Designing a minibinder against RNA polymerase subunit Rpo11

The target was DNA-directed RNA polymerase subunit Rpo11 from Methanococcus maripaludis.

Target sequence: MNYVNILEKSKNFIELELVNDDHSLSNLIKEVLLSKKGVILASYGVEHPVLDPDTGRYISNPRIMLKTDAKTDAEKVLKEALKDIVDLCNKTLKEL

Starting binder sequence: SLFAFAAASGSKRARATRLLLEAMTSGGDLAKAFLELIKIFLDDDEEDEIDIEEVEELFEELKERVEKALSQ

Modelled complex:
Amino acid sequence: MNYVNILEKSKNFIELELVNDDHSLSNLIKEVLLSKKGVILASYGVEHPVLDPDTGRYISNPRIMLKTDAKTDAEKVLKEALKDIVDLCNKTLKEL
Amino acid sequence: SLFAFAAASGSKRARATRLLLEAMTSGGDLAKAFLELIKIFLDDDEEDEIDIEEVEELFEELKERVEKALSQ
Repeated sequence: MNYVNILEKSKNFIELELVNDDHSLSNLIKEVLLSKKGVILASYGVEHPVLDPDTGRYISNPRIMLKTDAKTDAEKVLKEALKDIVDLCNKTLKEL
Repeated sequence: SLFAFAAASGSKRARATRLLLEAMTSGGDLAKAFLELIKIFLDDDEEDEIDIEEVEELFEELKERVEKALSQ
């Protein structure tokens, strides 16, 4: 896997790293996760916020963090969010 | 236009749609990263009949249409 690293995965917490993402995918995933029931925290950020002077982008890859309440399985919520994004792509394509 | 399209959507969907459109026009490897997420989390789920190749084609077609719409 060259584009996604799983940094932590437990029942109520997942942390991912997206290699070479310019924050666009991380931001979309965060927004969809925030719409789900049982989500306490969904955010993204970079560990070392230092900009590459050649590209204007952060040197570090963004990390997505998801924390859910005790009744909500974090992996299940993430799976649902991914399916919702596919569905959003399909709907957007039909409406264009 | 894409602006009129996004404005016509519901509030939560409109925000997600704008973020999707921004991601489709970015310089990142959106399709590759997202497909890898699907492979990691959805490939072994018997209830989810997601065809990775169909999703890849979906992203390519959507990207082309978004880019065309922005050039108008």

All structures and outcomes here were computed, so each verdict reflects a predicted interface and no laboratory measurement.

The first step applied Ala23Glu/Ile38Val/Leu42His to the starting binder, the initial reference, and predicted affinity fell sharply. Binder Ala23, in helix 2, had rested against target Ser24, while Leu42 in helix 3 had lain along target Lys79 and Lys83. None of the new residues held a steady contact. The binder shifted, and its Leu20 left target Leu28. A charged glutamate may have fitted poorly where a small methyl group had been, though the three replacements could not be separated.

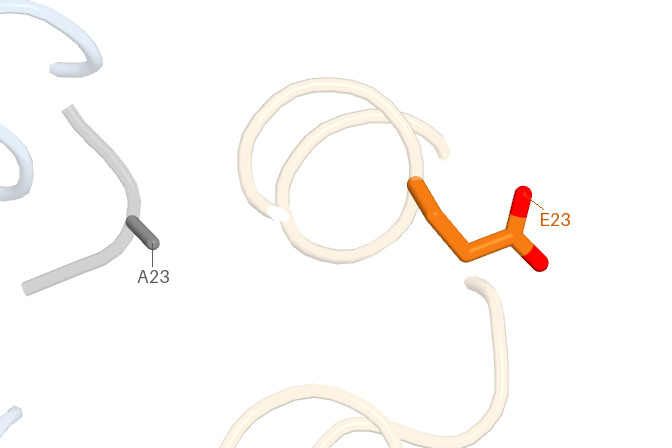
Ala23Glu, with the old binder laid onto the new pose and no target residue near enough to draw; close-ups show old side chains gray, new ones orange and target residues blue. In every panel, a dashed line is a polar contact in that particular model; the text counts only contacts that most of the models share.

With Leu20Ile/Leu42Phe/Asp48Asn, computed binding went down. Binder Ile20 kept leucine's partners, target Leu28, Leu88 and Cys89, and Phe42 added target Leu82. In the binder's loop, however, neutral Asn48 could not keep aspartate's salt bridge to target Lys83, and Ser26 lost its hydrogen bond to target Ser24. These polar losses may have outweighed the extra packing.

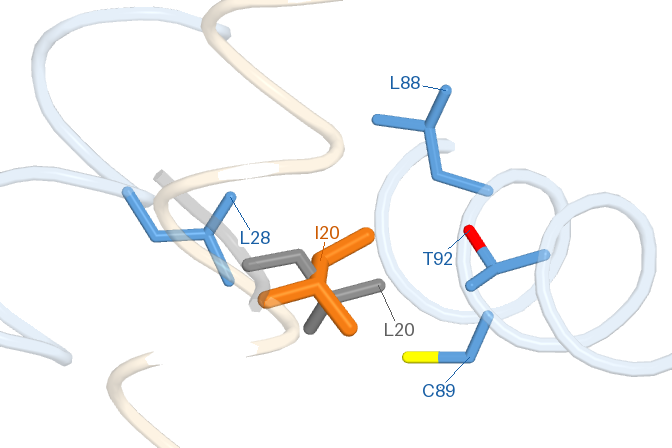
Leu20Ile with target Leu28, Leu88, Cys89 and Thr92.

Phe41Met/Ile50Leu/Leu62Val scored far below the reference. The model could not place this variant reliably, leaving only the old contacts to interpret. Binder Phe41 had sat among target Ile6, Leu16, Glu75, Leu78 and Leu82, and Leu62 in helix 4 against target Cys89, Thr92 and Leu93; Ile50 had been marginal. Exchanging a rigid ring for a flexible chain while shortening a leucine plausibly loosened two hydrophobic anchors at once.

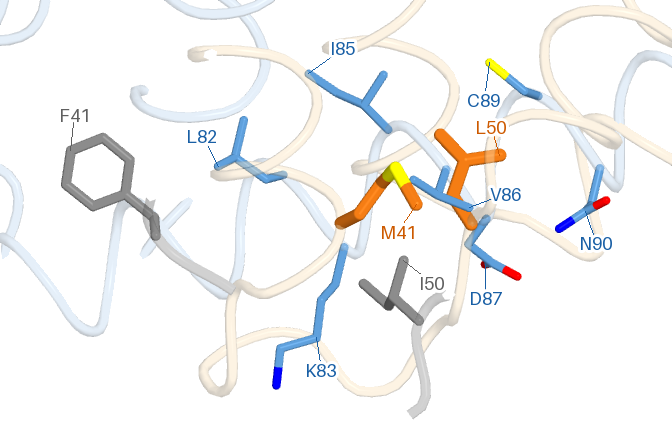
Phe41Met and Ile50Leu, laid onto the earlier design's pose, with target residues including Leu82, Lys83 and Val86.

The modelled interface deteriorated badly with Ala33Phe/Glu36Met/Glu61Met, which also gave no trustworthy placement. Binder Glu36 had hydrogen-bonded to the backbone of target Tyr3, a role that methionine's side chain fills poorly. Binder Ala33 had only grazed target Tyr3, Val4 and Leu25, so a phenyl ring there may have been too bulky. Binder Glu61 had leaned on target Leu93.

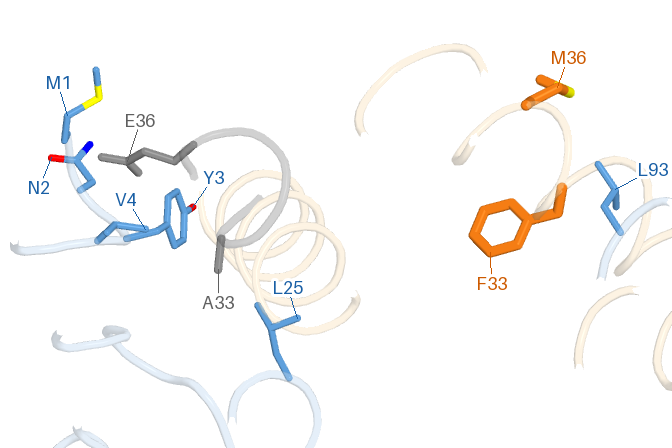
Glu36Met and Ala33Phe, laid onto the earlier design's pose, with target residues including Tyr3, Val4 and Leu25.

Next came Phe5His/Arg13Asp/Leu37Trp, and predicted affinity was much lower. Target Glu95 had packed against binder Phe5 and formed a salt bridge with Arg13; neither replacement engaged it, and aspartate would be expected to repel it. The binder adopted another pose, with Trp37 on target Leu28 instead of leucine's partners, Val4 and Leu82. The indole may have been too large for the original site.

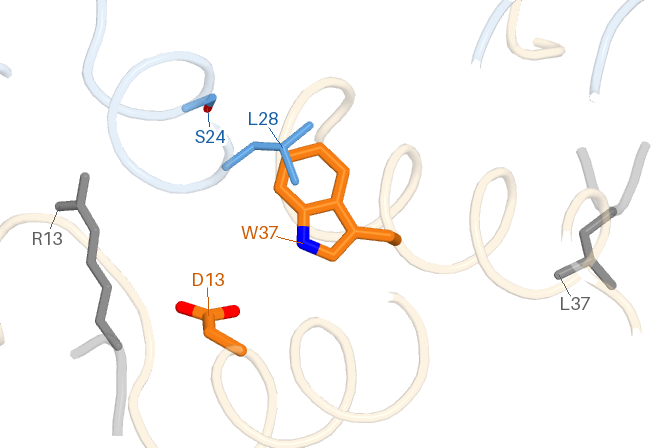
Leu37Trp and Arg13Asp, with the old binder laid onto the new pose, and target Ser24 and Leu28.

Glu36Lys/Leu37Phe/Leu58Arg sent computed binding far down. Again the binder settled elsewhere. Its Lys36 paired with target Glu31, Phe37 moved to target Leu25 and Leu28, and Arg58 paired with target Asp22. These new salt bridges came at the expense of the Tyr3 backbone bond and of binder Leu58's seat on target Cys89, Asn90 and Leu93, a largely nonpolar patch that probably suited arginine poorly.

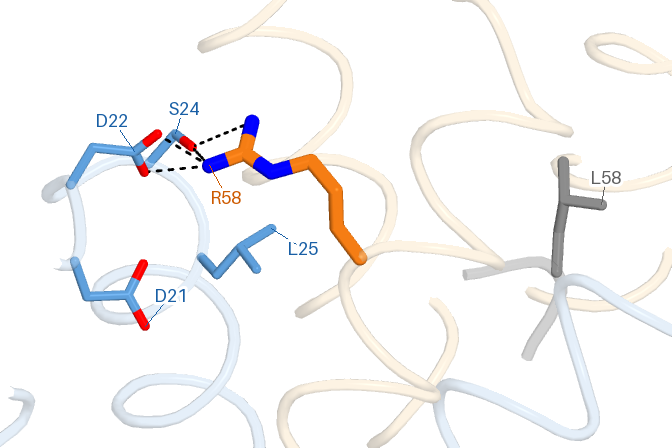
Leu58Arg, with the old binder laid onto the new pose, and target Asp21, Asp22, Ser24 and Leu25.

With Ala23Val/Asp29Gln/Ala33Ile, predicted affinity rose. Binder Val23 kept target Ser24 and reached Leu28, while Ile33 packed against target Tyr3, Leu18, Asp21 and Leu25, where alanine had made only glancing contact. Binder Leu37 also gained target Leu18. Gln29 gave up aspartate's contact with target Tyr3, and binder Ser26 now bonded to target Asp22 instead of Ser24. The branched side chains probably filled space that the alanines had left empty. All three replacements were carried forward as the new reference.

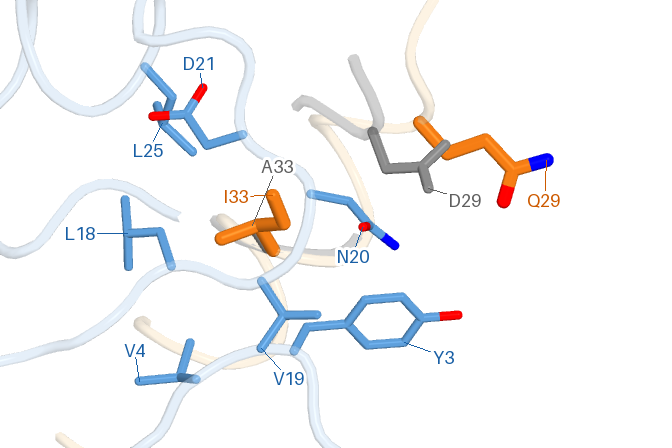
Ala33Ile and Asp29Gln with target residues including Tyr3, Leu18, Asp21 and Leu25.

Ile33Thr/Asp45Gln/Leu62Ile scored well below this reference. The smaller, more polar Thr33 lost target Asp21, neutral Gln45 gave up the salt bridge to target Lys79, and Ile62 lost target Thr92. Binder Glu49 took over from Asp48 in pairing with target Lys83, but that apparently did not offset losses spread across the interface.

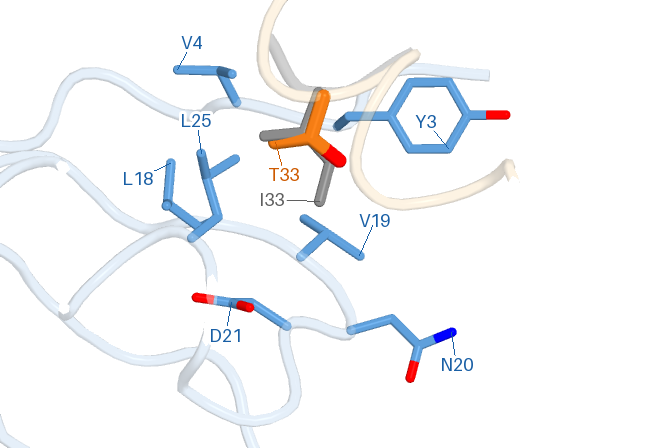
Ile33Thr with target residues including Tyr3, Leu18, Asp21 and Leu25.

Predicted affinity dropped steeply with Arg15Lys/Thr17Tyr/Val66Ile. Binder Lys15 preserved the salt bridge to target Glu31, Tyr17 packed on target Leu88 and Thr92, which threonine had only brushed, and position 66 stayed peripheral. Binder Leu20 did lose target Leu28, perhaps because the tyrosine nudged helix 2, but the contacts did not account well for so large a drop.

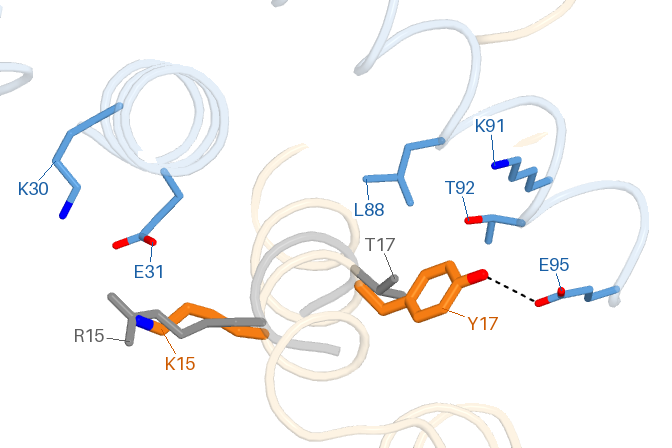
Thr17Tyr and Arg15Lys with target residues including Glu31, Leu88 and Thr92.

The following step, Ala16Val/Leu19Gly/Glu36Gln, lowered computed binding. Binder Val16 gained target Glu31 and Val32, and Gln36 bonded to the backbone of target Met1 and Tyr3 instead of Tyr3 and Val4. Gly19 lost nearly all of leucine's packing on target Asn27, Leu28 and Glu31. Since glycine also tends to destabilize helices, it was the likeliest cause.

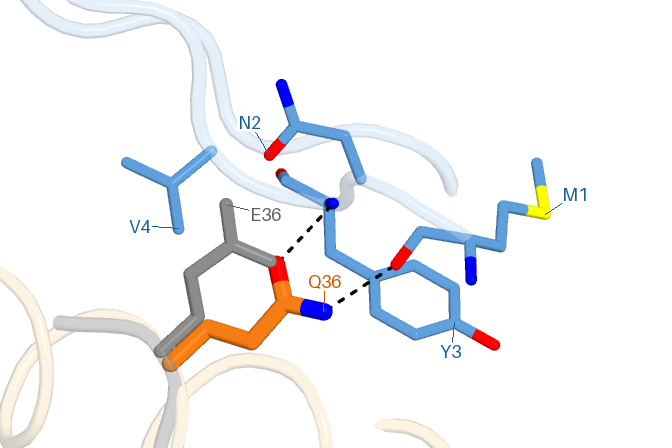
Glu36Gln with target Met1, Asn2, Tyr3 and Val4.

Under Gly27Trp/Ile33Tyr/Asp48Trp, the modelled interface deteriorated greatly. Binder Trp27 found no steady partner, and Trp48 touched target Lys83 and Val86 but had no charge to sustain the salt bridge. Tyr33 hydrogen-bonded to the backbone of target Val19, Asn20 and Asp21, yet both it and binder Leu37 lost target Leu18. The added bonds may have been a poor trade for close hydrophobic packing.

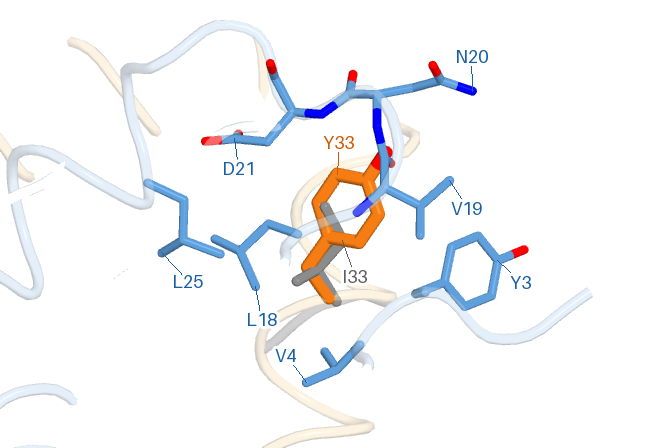
Ile33Tyr with target residues including Leu18, Val19, Asn20 and Asp21.

Glu22Ala/Ile33Met/Arg65Met gave a much lower predicted affinity. Binder position 22 remained marginal, and Met33 touched the same residues as isoleucine. Met65 packed on target Leu93 and Leu96 but lacked arginine's hydrogen bond to the Leu96 backbone. Binder Val23 also lost target Leu28, and Ser26 its bond to target Asp22. Methionine's flexibility may have contributed, although these modest changes only partly explained the result.

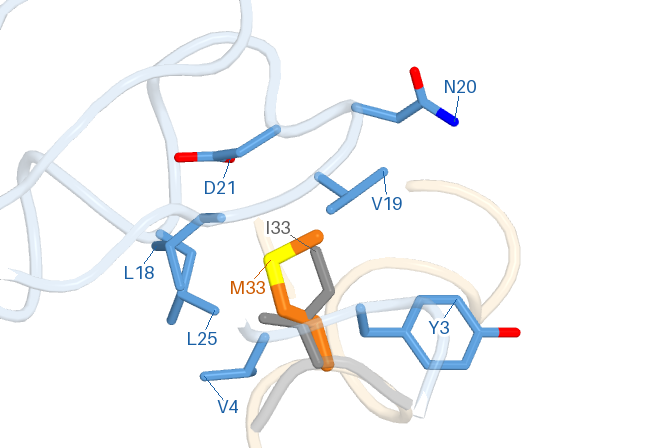
Ile33Met with target residues including Tyr3, Leu18, Asp21 and Leu25.

Computed binding went down with Arg15His/Ser26Lys/Arg65Tyr. Binder Lys26 turned serine's hydrogen bond with target Asp22 into a salt bridge. However, the shorter, mostly neutral His15 lost the bridge to target Glu31, and Tyr65 touched target Leu96 without bonding to its backbone. Binder Asp48 also parted from target Lys83. The new charge pair apparently could not cover these losses.

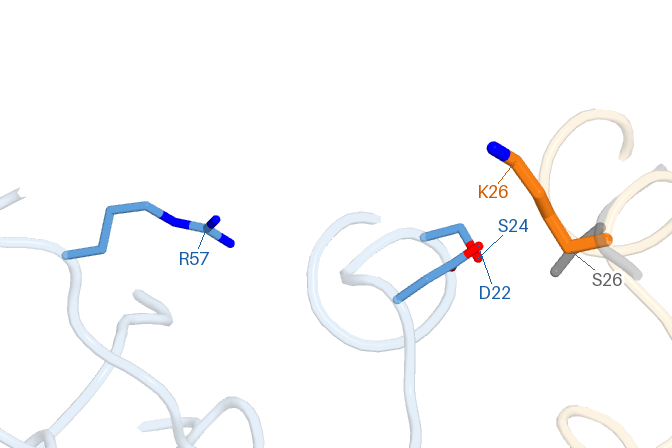
Ser26Lys with target Asp22, Ser24 and Arg57.

Ala8His/Glu36Gln/Phe59Trp scored above the reference. Binder His8, in helix 1, had no steady target contact, and Trp59 lay against target Cys89 as phenylalanine had. Gln36 kept the backbone bonds to target Tyr3 and Val4, which suit an amide able to both donate and accept. Binder Phe41 regained target Ile6, while Phe34 lost target Leu82. These small shifts did not identify the source of the gain, but they suggested that glutamine had not been the problem alongside Leu19Gly. This variant became the reference.

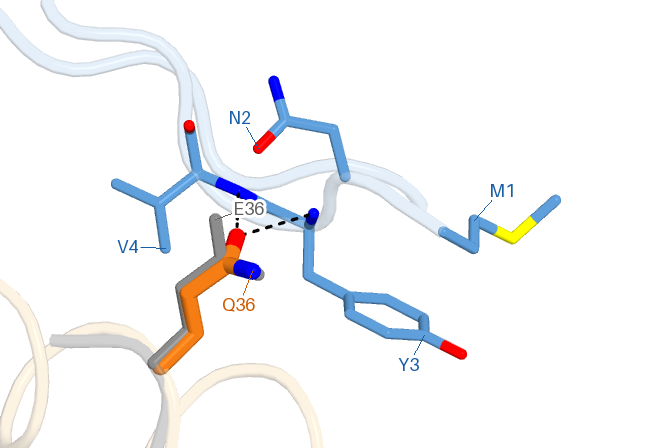
Glu36Gln with target Met1, Asn2, Tyr3 and Val4.

With Leu20Ser/Phe41Trp/Leu58Met, predicted affinity fell a long way. Binder Trp41 traded target Leu16 for Lys9, and Met58 kept target Cys89 and Asn90. The small, polar Ser20 lost all of leucine's contacts with target Leu28, Leu88 and Cys89. Vacating that hydrophobic patch was probably the main cost, though the tryptophan may have added to it.

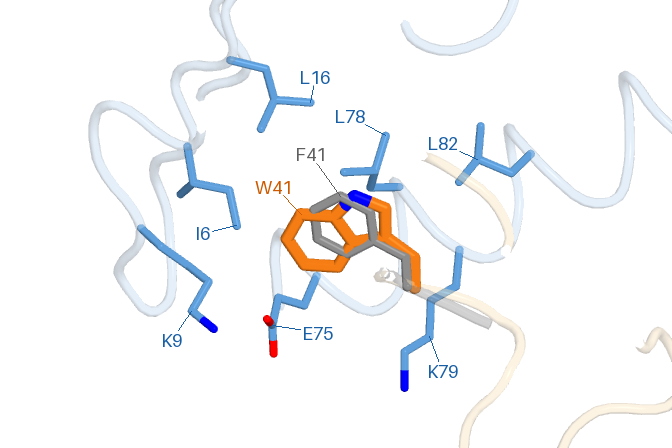
Phe41Trp with target residues including Ile6, Lys9, Leu16 and Leu82.

Ala16Pro/Thr17Ala/Leu30Ala left computed binding essentially unchanged. Binder positions 16 and 17 only skimmed the target before and after, while Ala30 touched target Leu25 instead of Asp21. Binder Gln29 gained a backbone bond to target Val19, as Ser26 lost its bond to target Asp22. Gains and losses seemed to cancel, and the reference was kept.

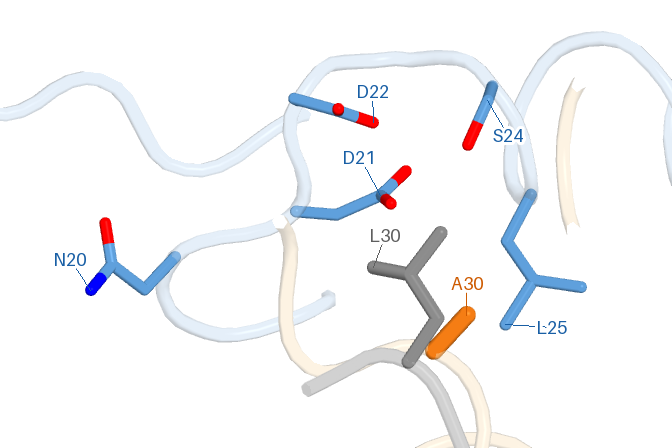
Leu30Ala with target residues including Asp21 and Leu25.

The best design overall therefore carried Ala8His/Ala23Val/Asp29Gln/Ala33Ile/Glu36Gln/Phe59Trp. It scored far above the starting binder, with a confidently predicted interface.

Final binder sequence: SLFAFAAHSGSKRARATRLLLEVMTSGGQLAKIFLQLIKIFLDDDEEDEIDIEEVEELWEELKERVEKALSQ

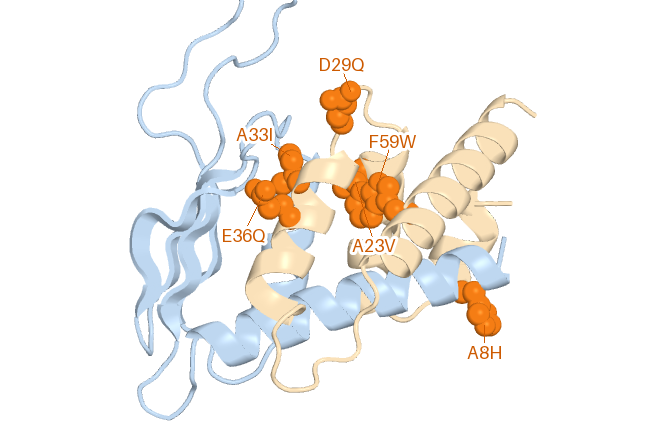
The final complex, with the target pale blue, the binder pale orange and side chains that differ from the start as orange spheres.

Because replacements always came in groups, the preferences of single positions remain inferences. The predictions favored a closely fitted hydrophobic core: binder Leu19, Leu20 and Val23 around target Leu28; Ile33 and Leu37 on target Leu18; Phe41 among target Ile6, Leu16, Leu78 and Leu82; and Leu58, Trp59 and Leu62 around target Cys89. At binder position 33, designs with isoleucine fared better than those with alanine, threonine, methionine or an aromatic ring.

Around that core, the predictions favored binder arginines at 13 and 15 facing target Glu95 and Glu31, acidic loop residues near target Lys79 and Lys83, and backbone hydrogen bonds from binder Gln36 to target Tyr3 and Val4 and from Arg65 to target Leu96. They disfavored designs that stripped the side chain at binder position 19, made 20 polar, put charge at 23 or 58, placed aromatic rings at 33 or 37, or gave up established salt bridges for extra packing.